The target is a DUF4426 domain-containing protein from Vibrio.

Target sequence: MTLRIFTLLACLISPFSIAAQFQNIKDLEVHYSAFNAQFLTAEVARSYDIKRSGYNGVISISVLDRYQAGKPAIEAKVTGSAKNLLGSQRKLDFKPIKEGNAIYYIAQFPITNEELLRFTINIDGQLKGKGPINFQQTFYTQE

Starting minibinder sequence: MSVKELLEELKKLLAQPEVDWDKVKEVFKELEKEYEKDPKLTSNEEFEALMKRGKEWIELKFPIPALATINQLIKALKEIESQ

In silico complex, binder last:
């Protein structure tokens, strides 16, 4: 979802693909969410070693098996990077979170106000699928 | 309960070390009912999109993106109410 640059224009345009925050790779359904770290509570950010700053972004990746009932989360190798329009790149260091049957991957990255970042996330789900997902998002800093 | 109170309750539930997903779903259903009664919220495209996104994360049971979305809703509500 291309979010914040078009806030005023979005009032004149139907919501685009906000609910479609996943991409398929063979048997995998890969869900992603990226947001300003200040949208976490202090307690949750601390428990996951997330710097709760208005200048820090967080990306969450969830890898589901779309052919199994209930689309259970599975383990995968998740790597990636974020690149701005000037070509400046930052590597994403994903850390796994496993809680009961929930498995997902979190990375943090610096953000600059109104910066459009292009994400390339490489997923290795072994026999269930391997490949990249790509998406873009504009970030806004908070004080 | 008001929309604000329901969002604050969801924030607390989703921030727990072990999330009670049945209770979260119950409170979110009440949030949807109250949300639908308020034209200022239902006519706001950002709020509507965040409600849909939050529902998806809750159904998938991913607490970190769900919590972030609930807090985005709280911020959006404050902005709408300050207009």
């Amino acid at each position: 979802m291309t979010l914040r640059i078009f806030t005023l224009l979005a009032c004149l345009i139907s919501p685009f693909s906000i609910a479609a925050q996943f991409q398929n790779i063979k048997d995998l359904e890969v869900h992603y969410s990226a947001f300003n770290a200040q949208f976490l509570t202090a307690e949750v950010a601390r428990s996951y070693d997330i710097k709760r700053s208005g200048y820090n972004g967080v990306i969450s990746i969830s890898v589901l098996d779309r052919y199994q009932a209930g689309k259970p989360a599975i383990e995968a190798k998740v790597t990636g990077s974020a690149k701005n329009l000037l070509g400046s790149q930052r590597k994403l260091d994903f850390k796994p979170i496993k809680e009961g049957n929930a498995i997902y991957y979190i990375a943090q990255f610096p953000i600059t106000n109104e910066e459009l970042l292009r994400f390339t996330i490489n997923i290795d789900g072994q026999l269930k699928g391997k490949g990249p997902i790509n998406f873009q998002q504009t970030f806004y800093t908070q004080e | 309960m008001s929309v604000k109170e329901l969002l604050e309750e969801l924030k607390k539930l989703l921030a727990q070390p072990e999330v009670d997903w049945d209770k979260v779903k119950e409170v979110f259903k009440e949030l949807e009912k109250e949300y639908e009664k308020d034209p200022k919220l239902t006519s706001n495209e950002e709020f509507e999109a965040l409600m849909k996104r939050g529902k998806e994360w809750i159904e998938l049971k991913f607490p970190i993106p769900a919590l972030a979305t609930i807090n985005q809703l709280i911020k959006a509500l404050k902005e709408i109410e300050s207009q």

Every structure and outcome here is a computer prediction, and none has been tested in the lab.

The first mutant was F62→A/Q72→M. The binder's loop residue F62 lay against the target's S62, L64 and Y104, while Q72, in helix 5, touched target F39. Predicted affinity rose above that of the starting design, making this the parent sequence. A62 kept only Y104, and M72 reached target F35 as well as F39. Nearby, binder I64 gained target I50, and binder P65 gained target S60. A smaller loop residue may have let helix 5 settle closer, though the methionine could also have helped.

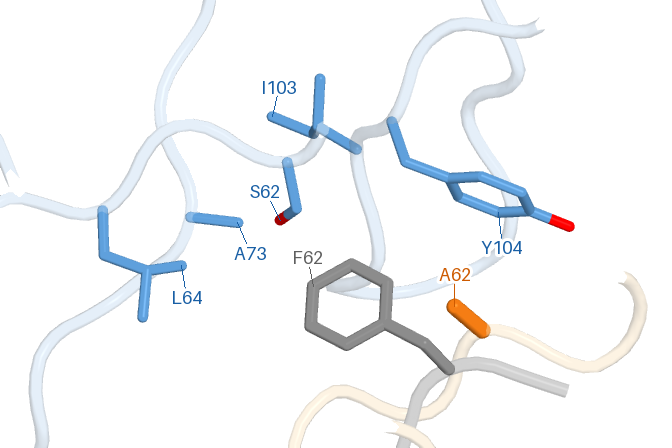
F62→A beside target S62, L64 and Y104, with the old side chain in gray, the new one in orange and target residues in blue. Each close-up shows one of several predicted models, with close polar atoms joined by dashes; some don't hold up in repeat predictions, and the text doesn't count them.

I64→M changed a helix 5 residue nestled among the target's L40, Y48, I50, Y104 and I106. The prediction was a setback. Methionine picked up target F35 and V44 but lost Y104, as did binder P63. New hydrogen bonds from helix 4 did not compensate, suggesting that this hydrophobic pocket prefers branched isoleucine to a flexible chain.

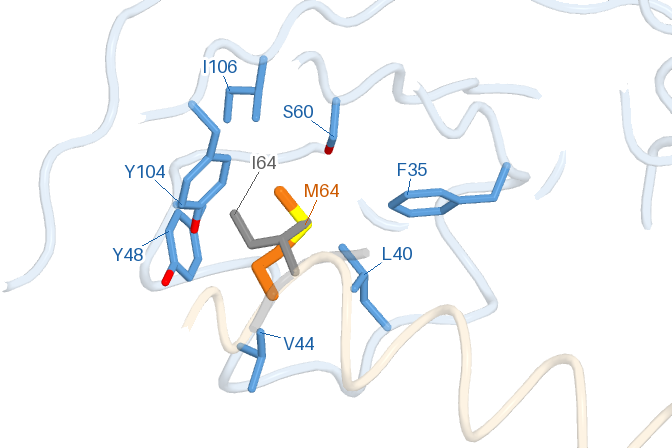
I64→M among target F35, L40, V44, Y48, Y104 and I106.

In E46→D/L60→K/A62→P, the outgoing residues touched target F16 (from E46), H31 and L64 (from L60), and Y104 (from A62). Computed affinity declined steeply, and the binder could not be placed reliably on the target. A charge beside target L64 or a stiffened loop might be responsible, but there were no trustworthy contacts to judge by.

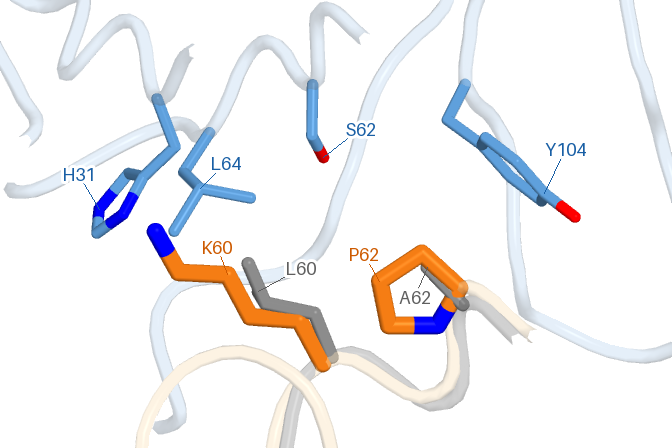
L60→K/A62→P overlaid on the parent's pose, near target H31, S62, L64 and Y104.

E46→R/A62→F reversed a helix 4 charge next to target F16 and restored the loop's phenylalanine next to target Y104. This mutant was predicted to bind worse. R46 found no lasting partner, while F62 spread over target S62, L64, A102 and Y104. The contacts that binder I64 and P65 had gained earlier disappeared, supporting the idea that bulk in the loop keeps helix 5 from seating.

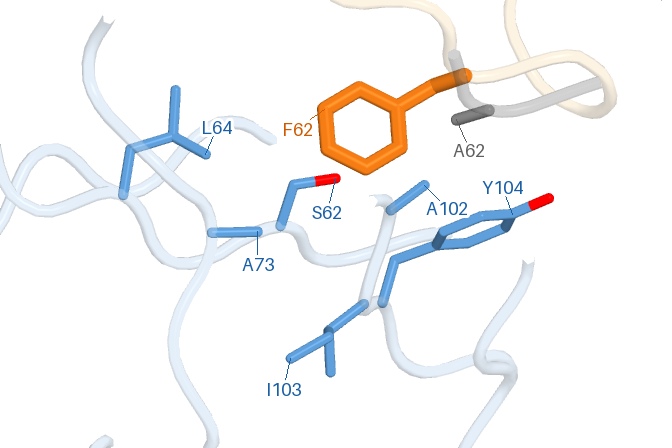
A62→F with target S62, L64, A102 and Y104.

P65→L replaced the proline near the start of helix 5, which rested on target S60. With this swap, the binder was expected to grip far more loosely than the parent sequence. Leucine touched target F35, S60 and Y104, but the binder shifted, and its I64 lost target L40. There was probably too little room for the larger side chain.

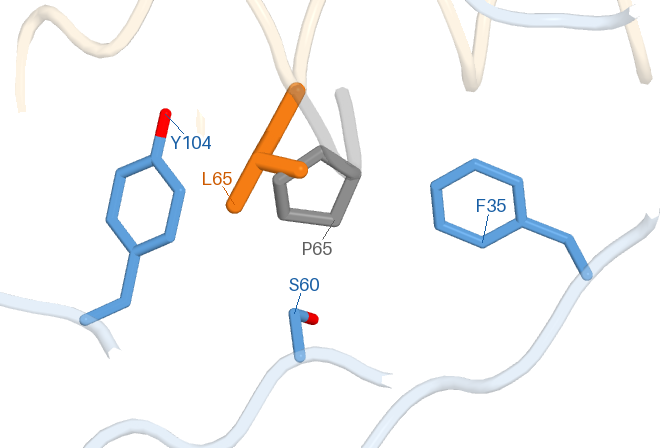
P65→L with target F35, S60 and Y104.

E46→S/W57→Q altered helix 4, where E46 touched target F16 and W57 covered the target's strand residues H31, Y32, S33, S60 and S62. Modelled affinity stayed roughly level, and the parent sequence was retained. S46 had no persistent contact, Q57 hydrogen-bonded to target S33, and binder L60 gained target S62. These additions may have offset the loss of the broad aromatic ring.

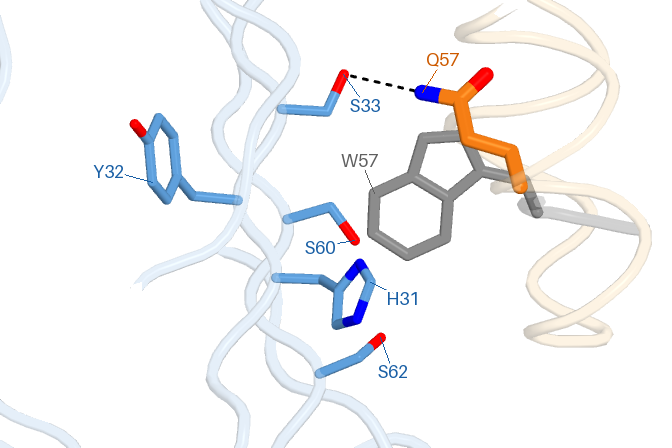
W57→Q over target H31, Y32, S33, S60 and S62.

Next came K61→I/A68→R/K75→G. K61, in the loop, grazed target A102, while A68 and K75 in helix 5 met target F35 and F39, respectively. The computed result was a major setback, with no dependable binding arrangement. Arginine may not fit where alanine met an aromatic ring, and glycine tends to weaken helices, but neither effect was isolated.

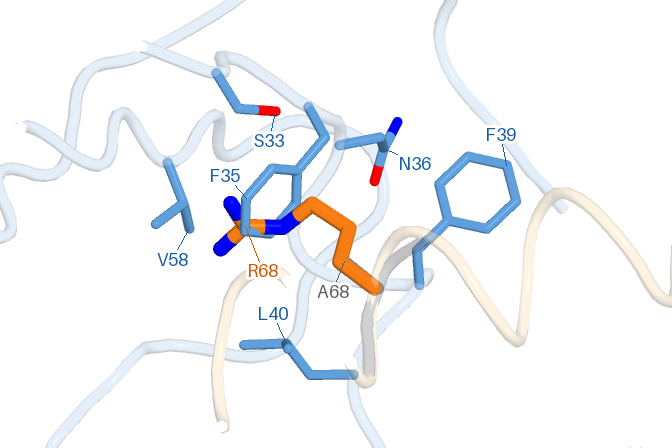
A68→R overlaid on the parent's pose, near target F35, F39, L40 and V58.

E56→R changed a helix 4 glutamate that only brushed target Q21 and H31. Predicted affinity improved, and the swap joined the parent sequence. Arginine settled against H31, plausibly because its long chain and flat end can lie along a histidine ring that the shorter glutamate scarcely reached.

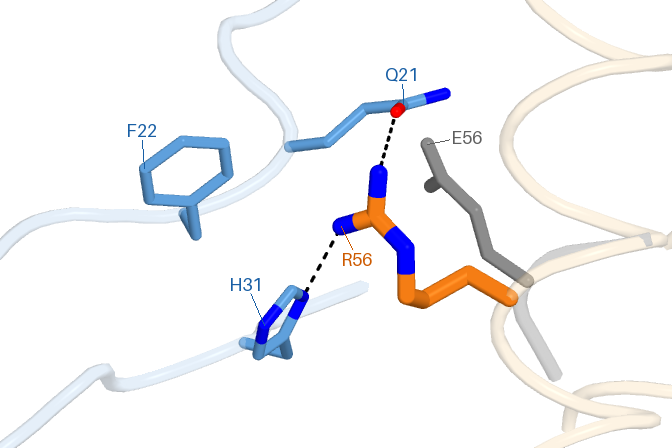
E56→R beside target Q21, F22 and H31.

A15→I/E46→R/P65→W spanned three helices. A15, in helix 1, skimmed target T41 and V44, E46 by now had no regular partner, and P65 sat on target S60 and Y104. The mutant was modelled to bind much worse. Neither I15 nor R46 held a contact. W65 reached target F35, L40, V58, S60, Y104 and I106 and hydrogen-bonded to Y104, yet the binder moved, and its W57 left target H31, Y32 and S33. As with leucine, bulk at 65 seemed to win local contacts at the expense of overall fit.

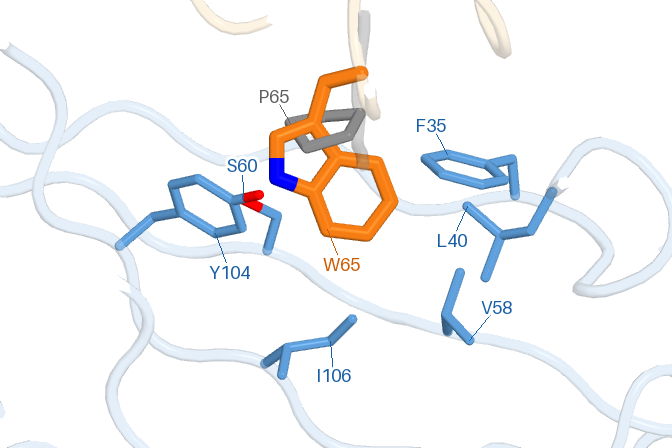
P65→W among target F35, L40, V58, S60, Y104 and I106.

I64→L/P65→N changed both the isoleucine in the target's hydrophobic pocket and the proline on target S60 and Y104. The expected grip became far looser. L64 kept the same pocket partners and N65 hydrogen-bonded to S60, but binder W57 lost target S60 and S62, and binder A62 lost target Y104. The exact shapes at 64 and 65 may help position their neighbors.

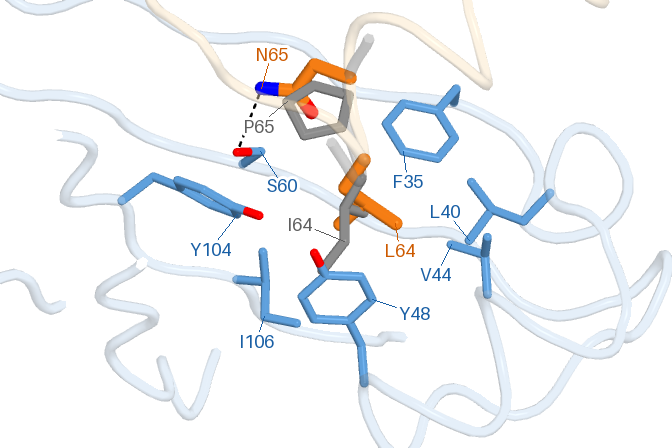
I64→L/P65→N with target L40, Y48, S60, Y104 and I106.

E46→H/L50→I/K75→M combined two helix 4 positions lacking stable target contacts with a lysine lying on target F39. Predicted affinity sank below that of the parent sequence. H46 and I50 remained unengaged and M75 still met F39, so the contacts do not explain the decline.

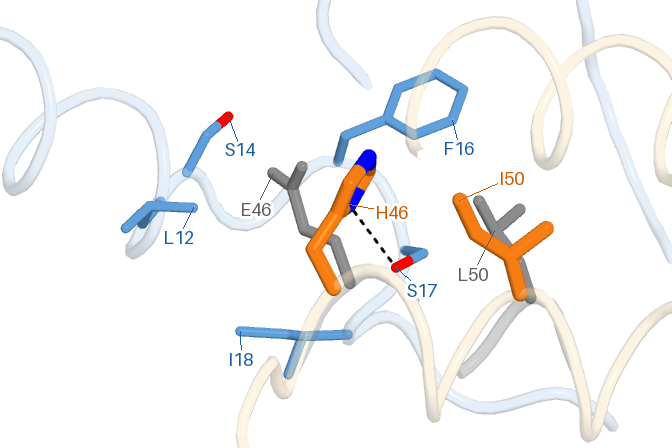
E46→H/L50→I near target L12, S14, F16 and I18.

In K11→S/A15→S/E48→R, helix 1 residues K11 and A15 had been just within reach of target T41, with A15 also grazing V44, while E48 in helix 4 had no consistent partner. The prediction was an improvement, and all three swaps were carried forward. S15 sat against T41 and hydrogen-bonded to it, whereas contacts at 11 and 48 were unchanged. Pairing a small hydroxyl side chain with threonine is a plausible explanation, though the other swaps may have contributed.

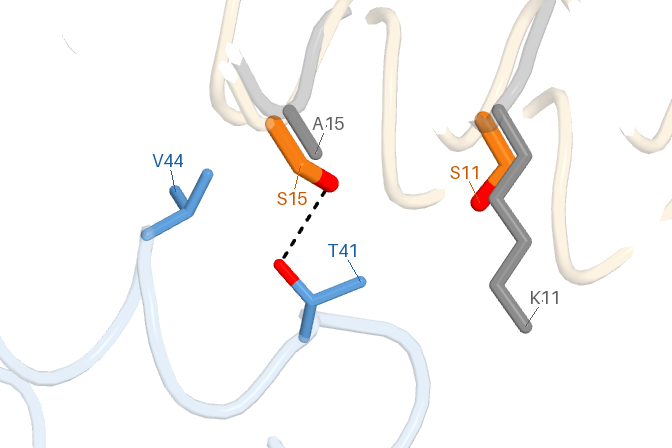
K11→S/A15→S beside target T41 and V44.

S15→A/A62→L removed that serine's hydroxyl and enlarged the loop residue on target Y104. Computed affinity declined. A15 touched target T41 without a hydrogen bond, and L62 stayed on Y104. Binder R53 lost a hydrogen bond to target S33, and binder W57 lost target S60 and S62. Both the missing hydroxyl and a bulkier loop could have mattered.

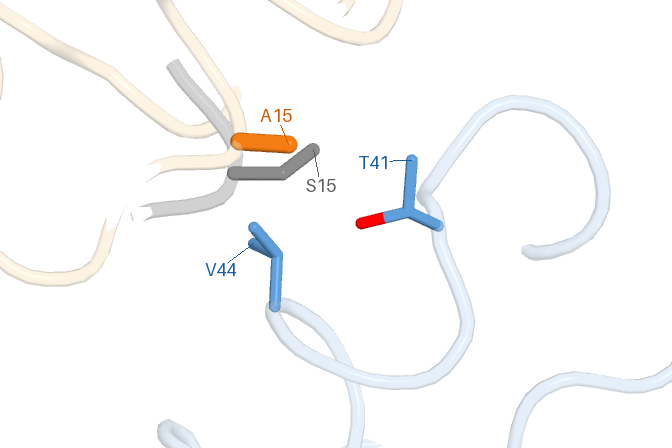
S15→A beside target T41 and V44.

A62→Q/L67→F/A68→V enlarged A62 on target Y104, helix 5's L67 on target L40, T41 and V44, and A68 on target F35. This mutant was predicted to bind far worse, and no convincing complex emerged. Crowding is a reasonable guess, although it cannot be pinned on one swap.

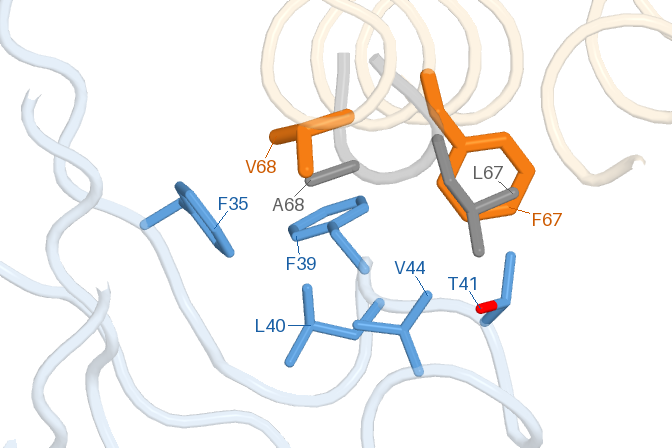
L67→F/A68→V with target F35, F39, L40, T41 and V44.

R53→Y/A68→L/N71→I also involved the alanine facing target F35. R53, in helix 4, had touched target Q21 and hydrogen-bonded to S33, while N71, in helix 5, lay against target F39 and hydrogen-bonded to its backbone. After these swaps, the modelled grip was much weaker and the binder's position uncertain. Losing those polar links, adding bulk at 68, or both could account for it.

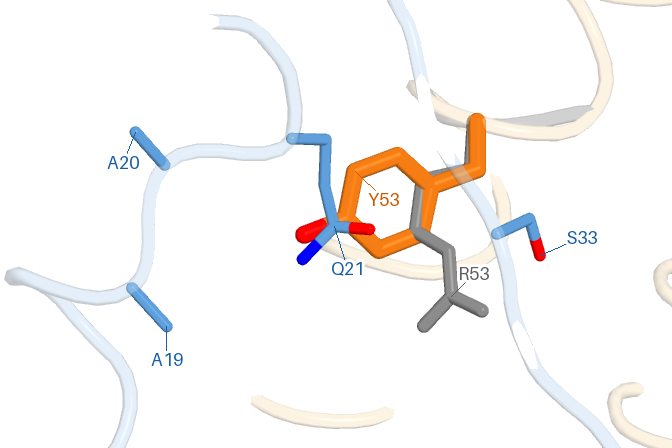
R53→Y overlaid on the parent's pose, near target A19, A20, Q21 and S33.

L14→Q/L60→V/M72→L changed a helix 1 leucine grazing target V44, a helix 4 leucine on target L64, and the methionine spanning target F35 and F39. Predicted affinity fell below the parent's. Q14 still grazed V44, V60 only skimmed target S62, L64 and A102, and L72 lost F35. Binder S15 also lost its hydrogen bond. Despite new contacts from binder R56 and W57, the shorter side chains at 60 and 72 may have left gaps.

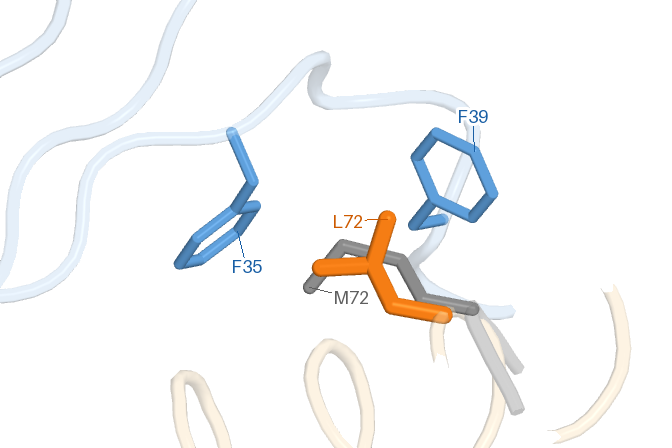
M72→L beside target F35 and F39.

L60→S/L67→I/A68→I altered the residues resting on target L64, on target L40, T41 and V44, and on target F35, respectively. The calculation gave a severe setback, with no reliable placement of the binder. Serine removed hydrophobic surface, and isoleucine may have crowded F35. Like the earlier mutants that enlarged A68, this one carried other swaps that cloud the cause.

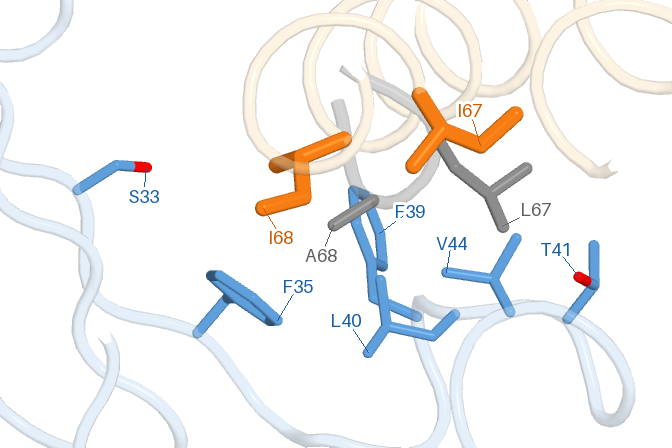
L67→I/A68→I with target F35, F39, L40, T41 and V44.

S15→A/L67→F replaced the serine bonded to target T41 and the leucine against target L40, T41 and V44. Predicted affinity dropped sharply. A15 merely brushed V44, and although F67 kept the leucine's partners, binder N71 no longer packed against target F39. The drop exceeded that for S15→A/A62→L, hinting that the aromatic ring at 67 was itself a poor fit.

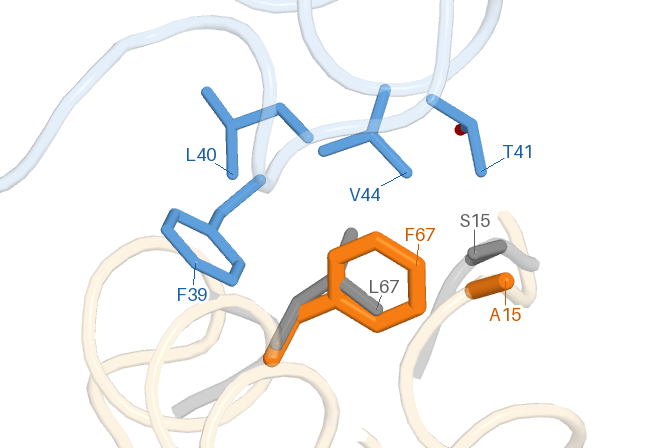
S15→A/L67→F with target F39, L40, T41 and V44.

R56→Q/I64→V/P65→Y changed the arginine on target H31, the pocket-filling isoleucine, and the proline on target S60 and Y104. The mutant was computed to bind much worse, and its contacts could not be assigned with confidence. Tyrosine fits the pattern of poorly tolerated replacements at 65, though shortening the other two side chains may also have hurt.

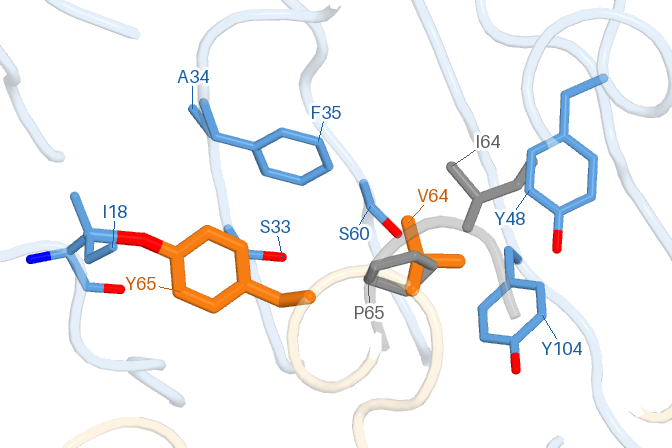
I64→V/P65→Y near target F35, Y48, S60 and Y104.

The best design overall carried K11→S/A15→S/E48→R/E56→R/F62→A/Q72→M. It was predicted to bind far better than the starting minibinder, through a confidently modelled interface.

Final sequence: MSVKELLEELSKLLSQPEVDWDKVKEVFKELEKEYEKDPKLTSNEEFRALMKRGKRWIELKAPIPALATINMLIKALKEIESQ

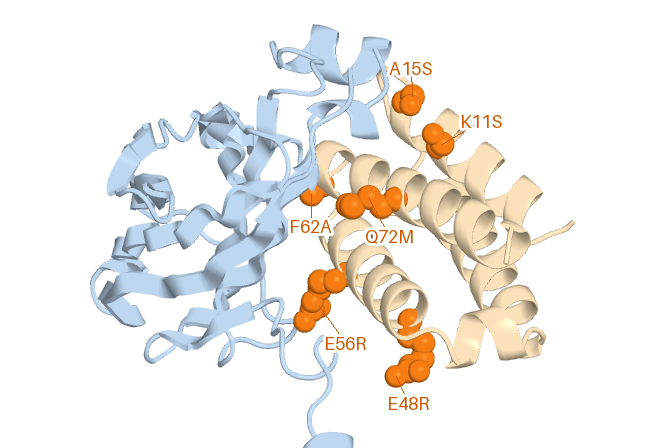
The final complex, with the target in pale blue, the binder in pale orange and side chains that differ from the start as orange spheres.

For this target, the predictions favor a closely fitted, largely hydrophobic helix 5. That means isoleucine at 64 in the pocket of target L40, Y48, I50, Y104 and I106, proline at 65 against target S60 and Y104, and leucine at 67 against target L40, T41 and V44. Alanine appears to suit both 68 and loop position 62, while binder N71 bonds to the backbone of target F39 and binder M72 spans target F35 and F39.

Around that core, the predictions favor arginine at 56 on target H31, leucine at 60 on target L64, and hydrogen bonds from binder S15 and R53 to target T41 and S33. Binder W57 covers the target's strands, though a hydrogen-bonding glutamine did about as well. The preferences at 56, 64 and 65 are the clearest, since single swaps tested them, and the rest are inferred from combinations. The main thing to avoid is extra bulk at 62, 65, 67 or 68: even when a larger side chain there touched more of the target, predicted binding was weaker.